# Changing an antibody Fv against an EF-Tu/EF1A C-terminal domain protein

The target is a translation elongation factor EFTu/EF1A C-terminal domain-containing protein from Actinomycetes.

Target sequence: MLAEIENPLASAVLTWIPADNGGRRSGPPTAPVYSATAAFRLGDDTQPGWPAVADQVSILLQRMSQLPTETENVKVGFLFPELAAPFVKPGAEFVVLEGPKVVATGVIKEVFNWV

Starting Fv, numbered sequentially along each chain: VH: EVQLVESGGGLVQPGGSLRLSCAASGFTFINGIDNWVRQAPGKGLEWVGEIPGGRRTETTHYAESVKGRFTISRDDSKNSLYLQMNSLKTEDTAVYYCARLYYEYDEETGEYIFKMPWGQGTTVTVSS VL: DIVMTQTPLSLSVTPGQPASISCKSSQSLSHYIVGDALNWVLQKPGQSPQRLIYEASNRDSGVPDRFSGSGSGTDFTLKISRVEAEDVGVYYCMQNRRLLTFGQGTKLEIK

Nothing here has been measured at the bench: all structures and effects on binding are a model's predictions.

## Step 1: heavy-chain tyrosine 112 to arginine

Q: Can arginine replace this CDR-H3 ring?

A: The variant is inferior by the score, so the starting design remains the reference. Tyr112 rests against target Ser35, whereas the arginine variant cannot be placed reliably. A flexible, charged side chain may be a poor substitute for the flat ring.

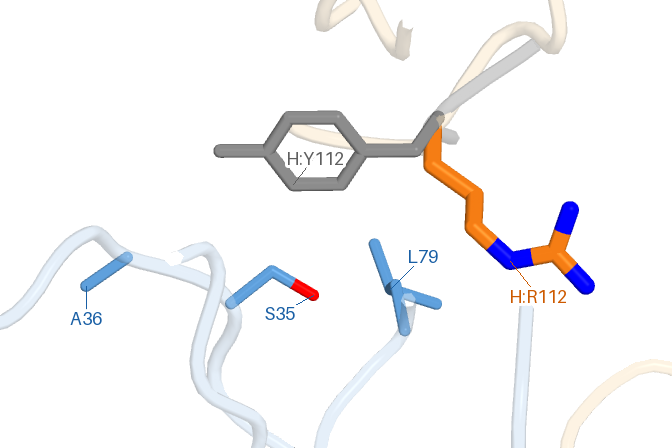
Heavy-chain tyrosine 112 (gray) to arginine (orange), overlaid on the earlier pose, with target Ser35, Ala36 and Leu79 (blue). Dashes in these pictures mark polar contacts in a single prediction; the discussion ignores those that don't recur across predictions.

## Step 2: heavy-chain asparagine 31 to serine and proline 52 to valine

Q: What comes of changing CDR-H1 and CDR-H2 together?

A: The pair is superior by the score and becomes the reference. Asn31 lies against target Val57 and Ser58, hydrogen-bonding to the latter; Ser31 instead bonds to the backbone of target Gln56, partly through its own backbone. Val52 keeps proline's contact with target Leu83.

Nearby, heavy-chain Arg56 gains a salt bridge to target Asp45 and heavy-chain Thr57 meets target Pro86 and Phe87, although heavy-chain Arg55 loses its backbone bond to target Asp55. The loops may settle more comfortably, but neither change can be credited alone.

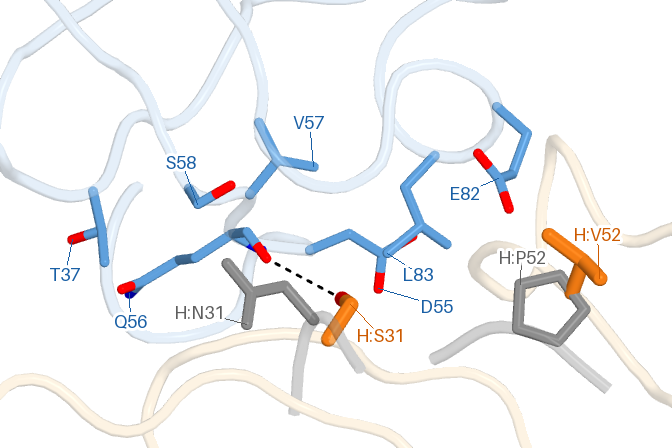
Heavy-chain asparagine 31 to serine and proline 52 to valine, with target Gln56, Val57, Ser58 and Leu83.

## Step 3: light-chain valine 34 to threonine

Q: Does a hydroxyl matter at this CDR-L1 position?

A: The score is about level, and the reference stays. Both similarly shaped residues only graze target Leu79, which may be why polarity matters little.

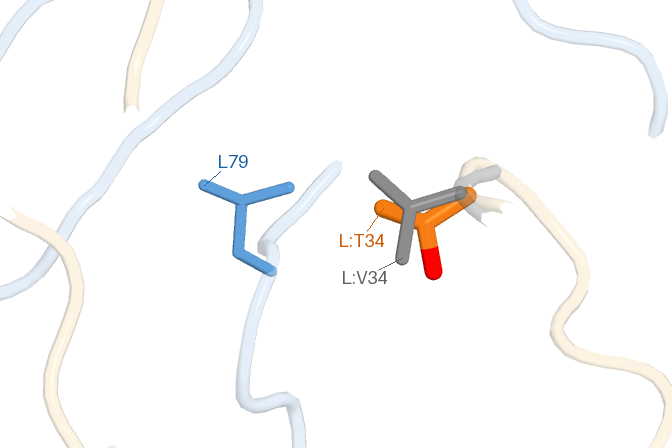
Light-chain valine 34 to threonine, beside target Leu79.

## Step 4: heavy-chain glycine 53 to serine and arginine 56 to tyrosine

Q: How does CDR-H2 take these two side chains?

A: By the score, the result is inferior. In the reference, Gly53 skims target Leu83, while Arg56 contacts target Leu42 and pairs with Asp45. The variant has no dependable modelled position, so contacts cannot tell us which change is responsible.

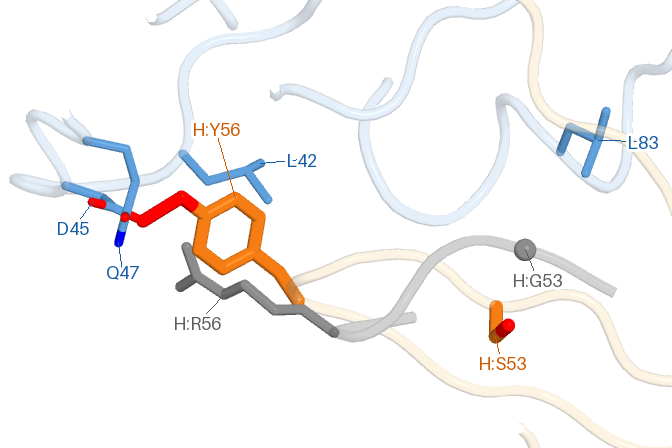
Heavy-chain glycine 53 to serine and arginine 56 to tyrosine, with target Leu42, Asp45 and Leu83.

## Step 5: heavy-chain glycine 53 to serine

Q: What does the serine do alone?

A: It is inferior by the score and is dropped. Ser53 finds no consistent partner. Heavy-chain Arg56 loses its salt bridge and heavy-chain Thr57 leaves target Phe87, though hydrogen bonds to target Asp55 and Thr37 appear elsewhere. Glycine may allow a loop shape that serine disturbs.

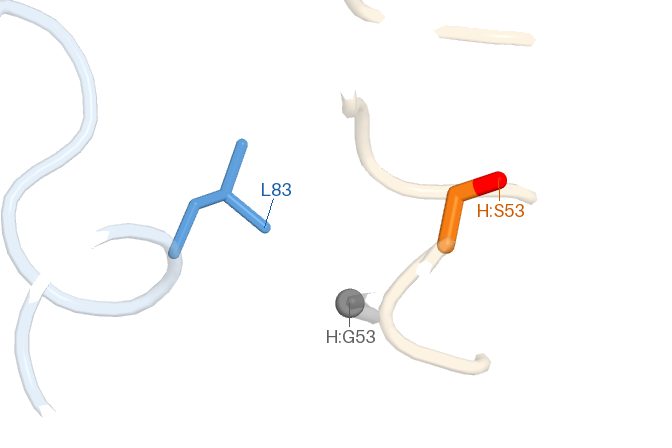
Heavy-chain glycine 53 to serine, near target Leu83.

## Step 6: heavy-chain arginine 56 to tyrosine and light-chain isoleucine 33 to proline

Q: What if the tyrosine comes with a proline in CDR-L1?

A: This combination is inferior to the reference by the score. Tyr56 retains target Leu42 but gives up the salt bridge. Light-chain Ile33 touches target Ile5, Leu60 and Gly77, while proline reaches only Leu60. Hydrogen bonds from light-chain His31 and heavy-chain Tyr112 to the target backbone also disappear. Proline's constrained ring may distort CDR-L1, though its effect is not isolated.

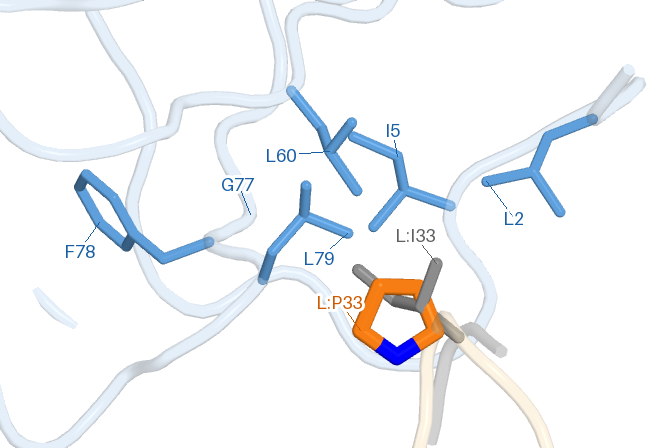
Light-chain isoleucine 33 to proline, with target Ile5, Leu60, Gly77 and Leu79.

## Step 7: heavy-chain tyrosine 103 to valine and glycine 110 to valine

Q: How do two valines fare in CDR-H3?

A: They are inferior by the score, and neither is kept. Val103 still meets target Leu79 and Phe80, as tyrosine does, while Val110 loses glycine's faint touch on target Ser35. Valine may cover the hydrophobic pair less fully than a ring, but either change could carry the cost.

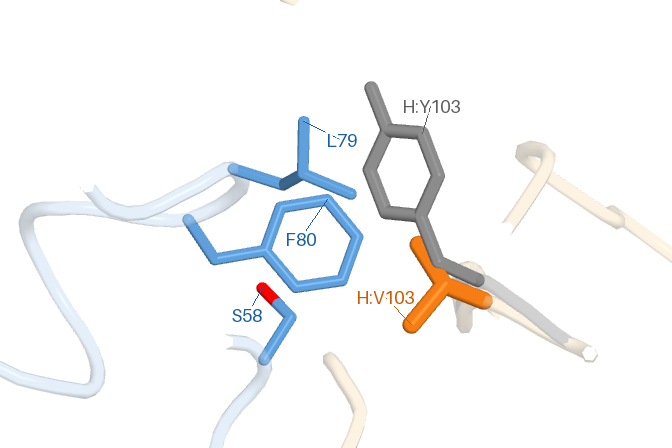
Heavy-chain tyrosine 103 to valine, with target Ser58, Leu79 and Phe80.

## Step 8: heavy-chain phenylalanine 29 to serine and arginine 56 to tyrosine

Q: What happens when CDR-H1 loses a ring and CDR-H2 gains one?

A: The score hardly moves, leaving the reference in place. Phe29 contacts target Gln56, Gly99 and Pro100; serine keeps only Gln56. Tyr56 trades arginine's contacts for a brush with target Asp44. Meanwhile, light-chain His31 and Ile33 settle against target Leu79, possibly offsetting those losses. Neither the Phe29 ring nor the salt bridge looks indispensable.

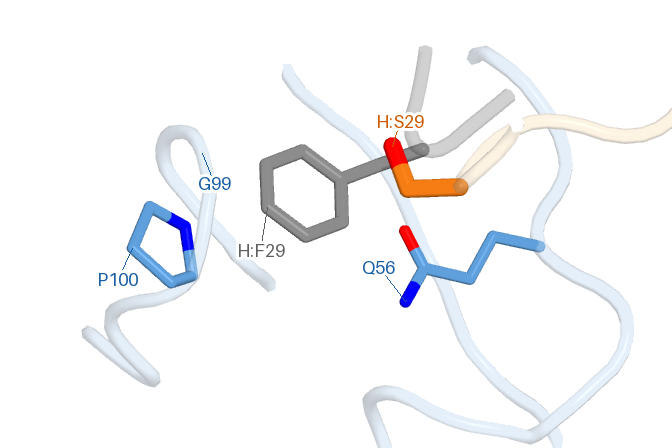
Heavy-chain phenylalanine 29 to serine, with target Gln56, Gly99 and Pro100.

## Step 9: heavy-chain tyrosine 105 to leucine

Q: Can an aliphatic side chain replace this CDR-H3 ring?

A: Leucine is superior by the score and joins the reference. Like tyrosine, it sits against target Ser35, so the differences lie around it. The heavy-chain Gly110 backbone now hydrogen-bonds to that serine, heavy-chain Tyr112 reaches target Leu60, and light-chain His31 leans on target Leu79. The smaller residue plausibly lets its neighbours fit more closely.

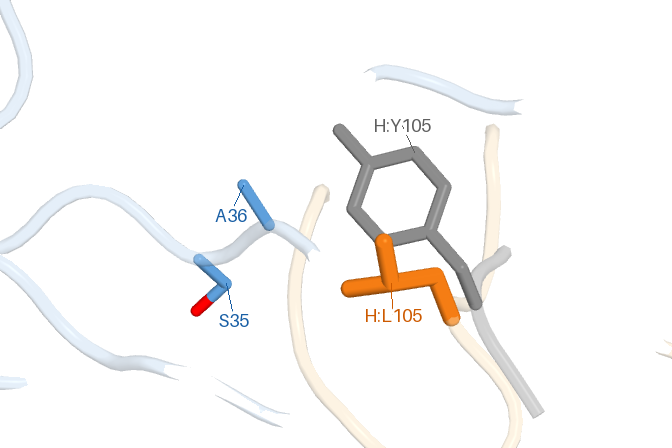
Heavy-chain tyrosine 105 to leucine, with target Ser35 and Ala36.

## Step 10: heavy-chain glycine 53 to serine

Q: How does this change behave with heavy-chain Leu105 present?

A: Once more it is inferior by the score. Glycine lightly touches target Asp55 and Leu83, serine only Leu83. Heavy-chain Arg55 regains its backbone bond to target Asp55, but heavy-chain Ile33 loses target Leu83, and heavy-chain Phe29 loses target Gly99 and Pro100. This again suggests an effect on loop shape.

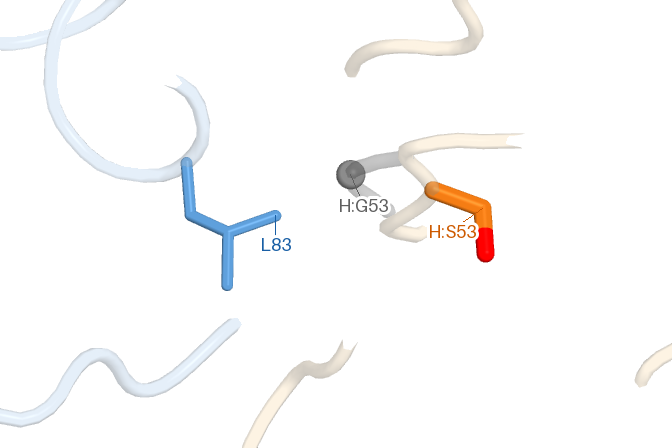
Heavy-chain glycine 53 to serine, beside target Leu83.

## Step 11: heavy-chain serine 31 to leucine and light-chain valine 34 to tryptophan

Q: What does extra hydrophobic bulk do on both chains?

A: The variant roughly ties by the score and is not adopted. Leu31 keeps the backbone-to-backbone bond with target Gln56, exchanging serine's other bond for contact with target Asp55 and Leu83. Trp34 engages target Leu79 more fully than valine. However, heavy-chain Phe29 leaves target Gly99 and Pro100, so gains and losses may cancel.

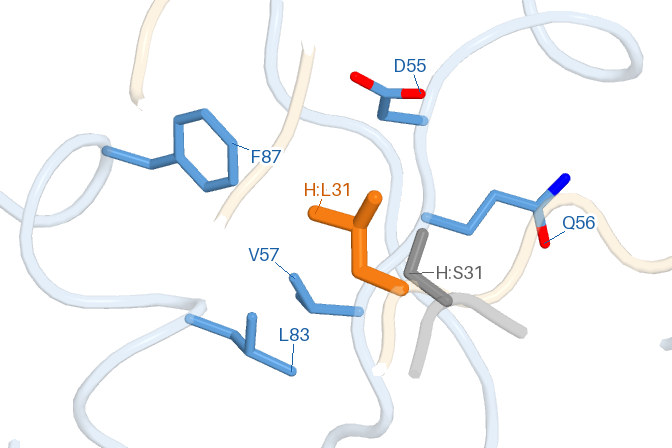
Heavy-chain serine 31 to leucine, with target Asp55, Gln56 and Leu83.

## Step 12: heavy-chain glycine 110 to histidine and light-chain arginine 97 to tryptophan

Q: Do rings in CDR-H3 and CDR-L3 make a difference?

A: The score is essentially unchanged, and so the reference holds. His110 replaces glycine's bond to target Ser35 with one to that residue's backbone, and lies against target Tyr34. Arg97 only skirts target Val115, and Trp97 has no lasting contact, suggesting a peripheral position.

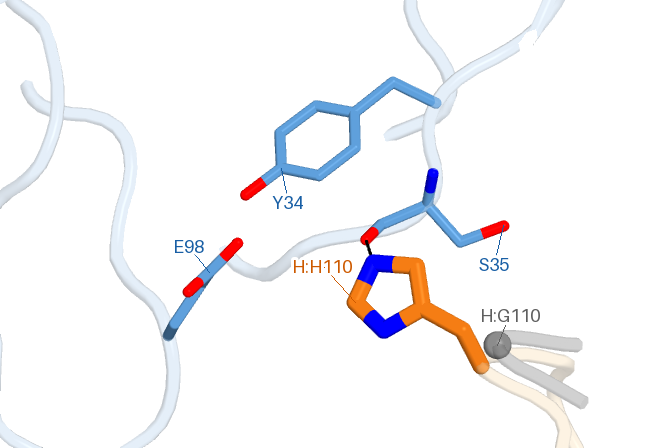
Heavy-chain glycine 110 to histidine, with target Tyr34 and Ser35.

## Step 13: heavy-chain valine 52 to isoleucine and methionine 116 to arginine

Q: What follows from a longer branch in CDR-H2 and a charge in CDR-H3?

A: The design is far inferior by the score. In the reference, Val52 nestles against target Glu82 and Leu83, while Met116 makes no stable target contact. The variant yields no trustworthy pose. Isoleucine might crowd the site, or arginine might unsettle CDR-H3, but this step cannot separate them.

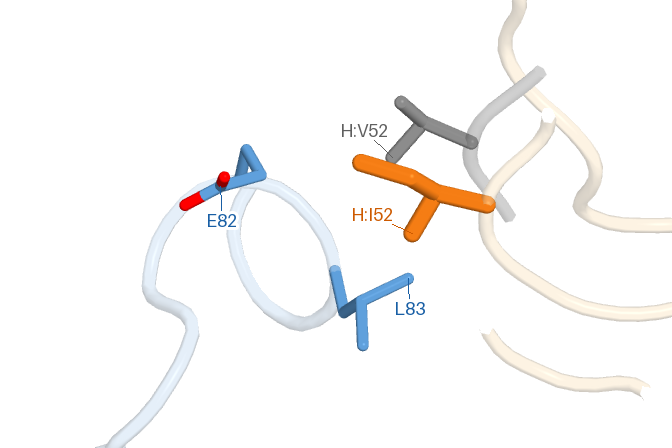
Heavy-chain valine 52 to isoleucine, overlaid on the earlier pose, with target Glu82 and Leu83.

## Step 14: heavy-chain tyrosine 103 to isoleucine

Q: Will isoleucine serve against target Leu79 and Phe80?

A: By the score it is far inferior, so tyrosine stays. Tyr103 covers both target residues, and with isoleucine the complex cannot be modelled with confidence. Together with step 7, this suggests that the patch prefers a broad aromatic face to a branched aliphatic group.

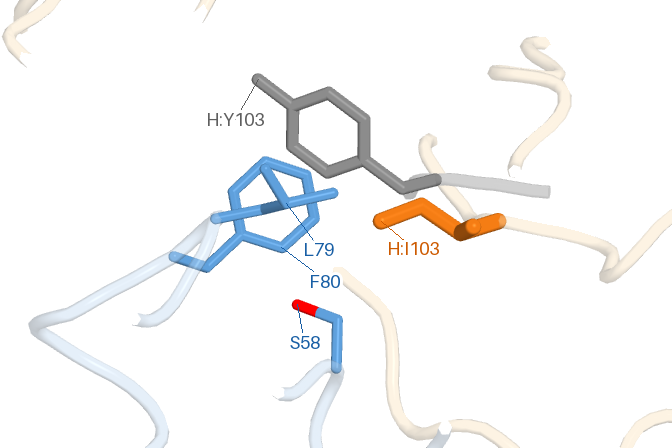
Heavy-chain tyrosine 103 to isoleucine, with target Ser58, Leu79 and Phe80.

## Step 15: heavy-chain glutamate 111 to aspartate

Q: Does the length of this CDR-H3 acid matter?

A: The two are comparable by the score, and glutamate is retained. Both hydrogen-bond to the backbone of target Met1. Aspartate also rests against that residue, and light-chain Ile33 picks up target Ile5, without evident benefit.

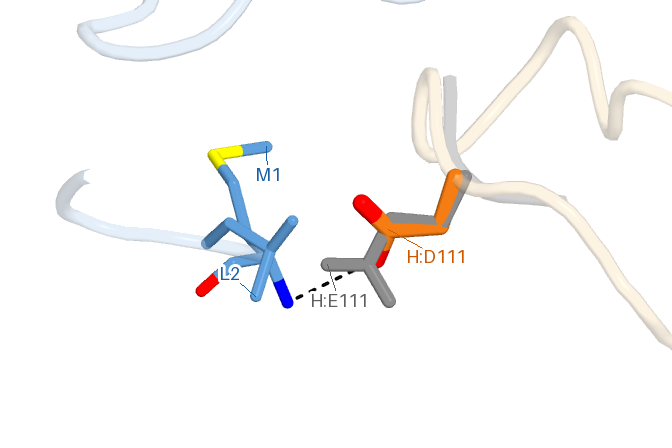
Heavy-chain glutamate 111 to aspartate, with target Met1 and Leu2.

## Step 16: heavy-chain glycine 32 to tyrosine and arginine 56 to histidine

Q: How do rings fare at these CDR-H1 and CDR-H2 positions?

A: They leave the score about even and are not carried forward. Tyr32, like glycine, only grazes target Leu83. In this reference, Arg56 contacts target Leu42 and forms its salt bridge with Asp44; histidine offers that aspartate a hydrogen bond instead. Heavy-chain Thr57 loses target Phe87. Again the salt bridge appears replaceable.

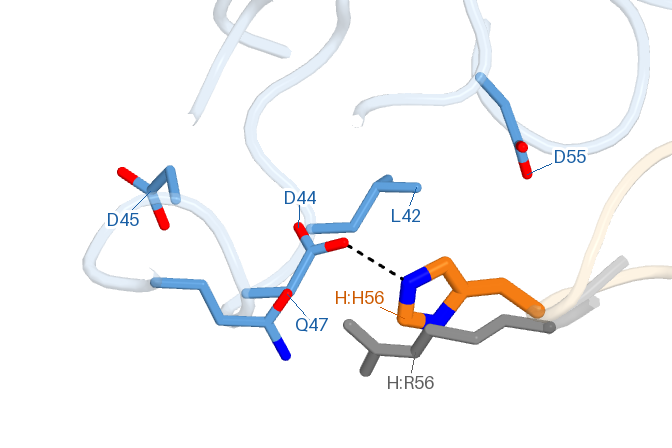
Heavy-chain arginine 56 to histidine, with target Leu42, Asp44 and Asp45.

## Step 17: heavy-chain glycine 54 to isoleucine and arginine 56 to phenylalanine

Q: What happens when CDR-H2 becomes more hydrophobic?

A: This variant is superior by the score and takes over as the reference. Where Gly54 offers a backbone bond to target Asp55, Ile54 fits against target Leu42, Asp55 and Phe87, and heavy-chain Arg55 supplies a backbone bond to that aspartate. Phe56 lies against target Asp44 without the salt bridge.

Heavy-chain Phe29 also gains a backbone bond to target Gln56, while some contacts with target Pro100, Leu83 and Ser35 lapse. Burying isoleucine against nonpolar residues is a plausible explanation, but neither change is tested alone.

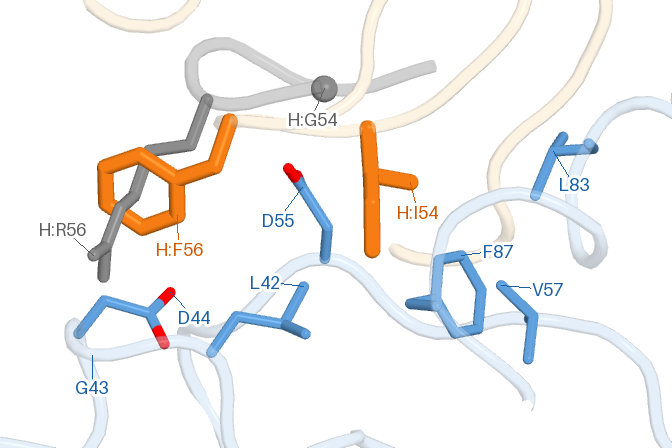
Heavy-chain glycine 54 to isoleucine and arginine 56 to phenylalanine, with target Leu42, Asp44, Asp55 and Phe87.

## The resulting design

The best design is the one from step 17, carrying heavy-chain Ser31, Val52, Ile54, Phe56 and Leu105 with an unchanged light chain. It is far superior to the start by the score, and its interface is predicted with moderate confidence.

Final sequence: VH: EVQLVESGGGLVQPGGSLRLSCAASGFTFISGIDNWVRQAPGKGLEWVGEIVGIRFTETTHYAESVKGRFTISRDDSKNSLYLQMNSLKTEDTAVYYCARLYYELDEETGEYIFKMPWGQGTTVTVSS VL: DIVMTQTPLSLSVTPGQPASISCKSSQSLSHYIVGDALNWVLQKPGQSPQRLIYEASNRDSGVPDRFSGSGSGTDFTLKISRVEAEDVGVYYCMQNRRLLTFGQGTKLEIK

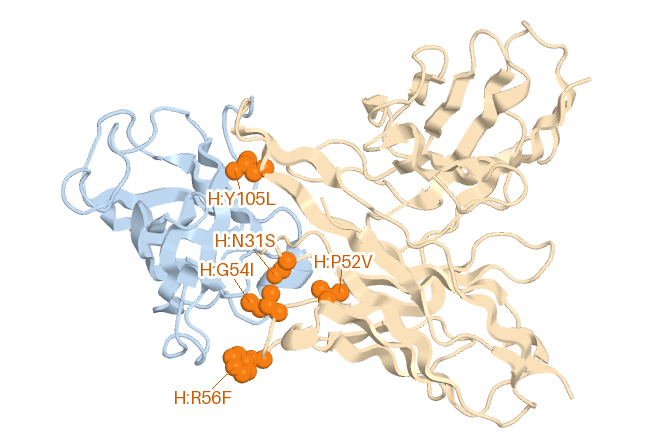
The whole final complex, with the target pale blue, the binder pale orange and side chains that differ from the start as orange spheres.

## What this target wants from a binder

The predictions favor aromatic residues at heavy-chain 103, over target Leu79 and Phe80, and at heavy-chain 112, against target Ser35, Ser58 and Leu79. At heavy-chain 105, leucine is preferred to tyrosine. Light-chain His31 and Tyr32 add hydrogen bonds to the target backbone at Leu79 and Phe78, while light-chain Ile33 covers target Leu60 and Leu79.

In CDR-H2, the favored combination is largely hydrophobic: Val52 against target Glu82 and Leu83, Ile54 against target Leu42 and Phe87, and Phe56 beside target Asp44, with glycine kept at 53. In CDR-H1, positions 29 and 31 pair with the backbone of target Gln56, and their side chains appear more negotiable.

The predictions argue against isoleucine at heavy-chain 103, arginine at heavy-chain 112 and serine at heavy-chain 53. Light-chain Pro33 and heavy-chain Ile52, Val103, Val110 and Arg116 are suspect too, though each appears only in a paired change. Extra contacts alone do not guarantee stronger predicted binding: the favored designs keep the heavy-chain Tyr103 and Tyr112 rings and adjust the fit of the loops around them.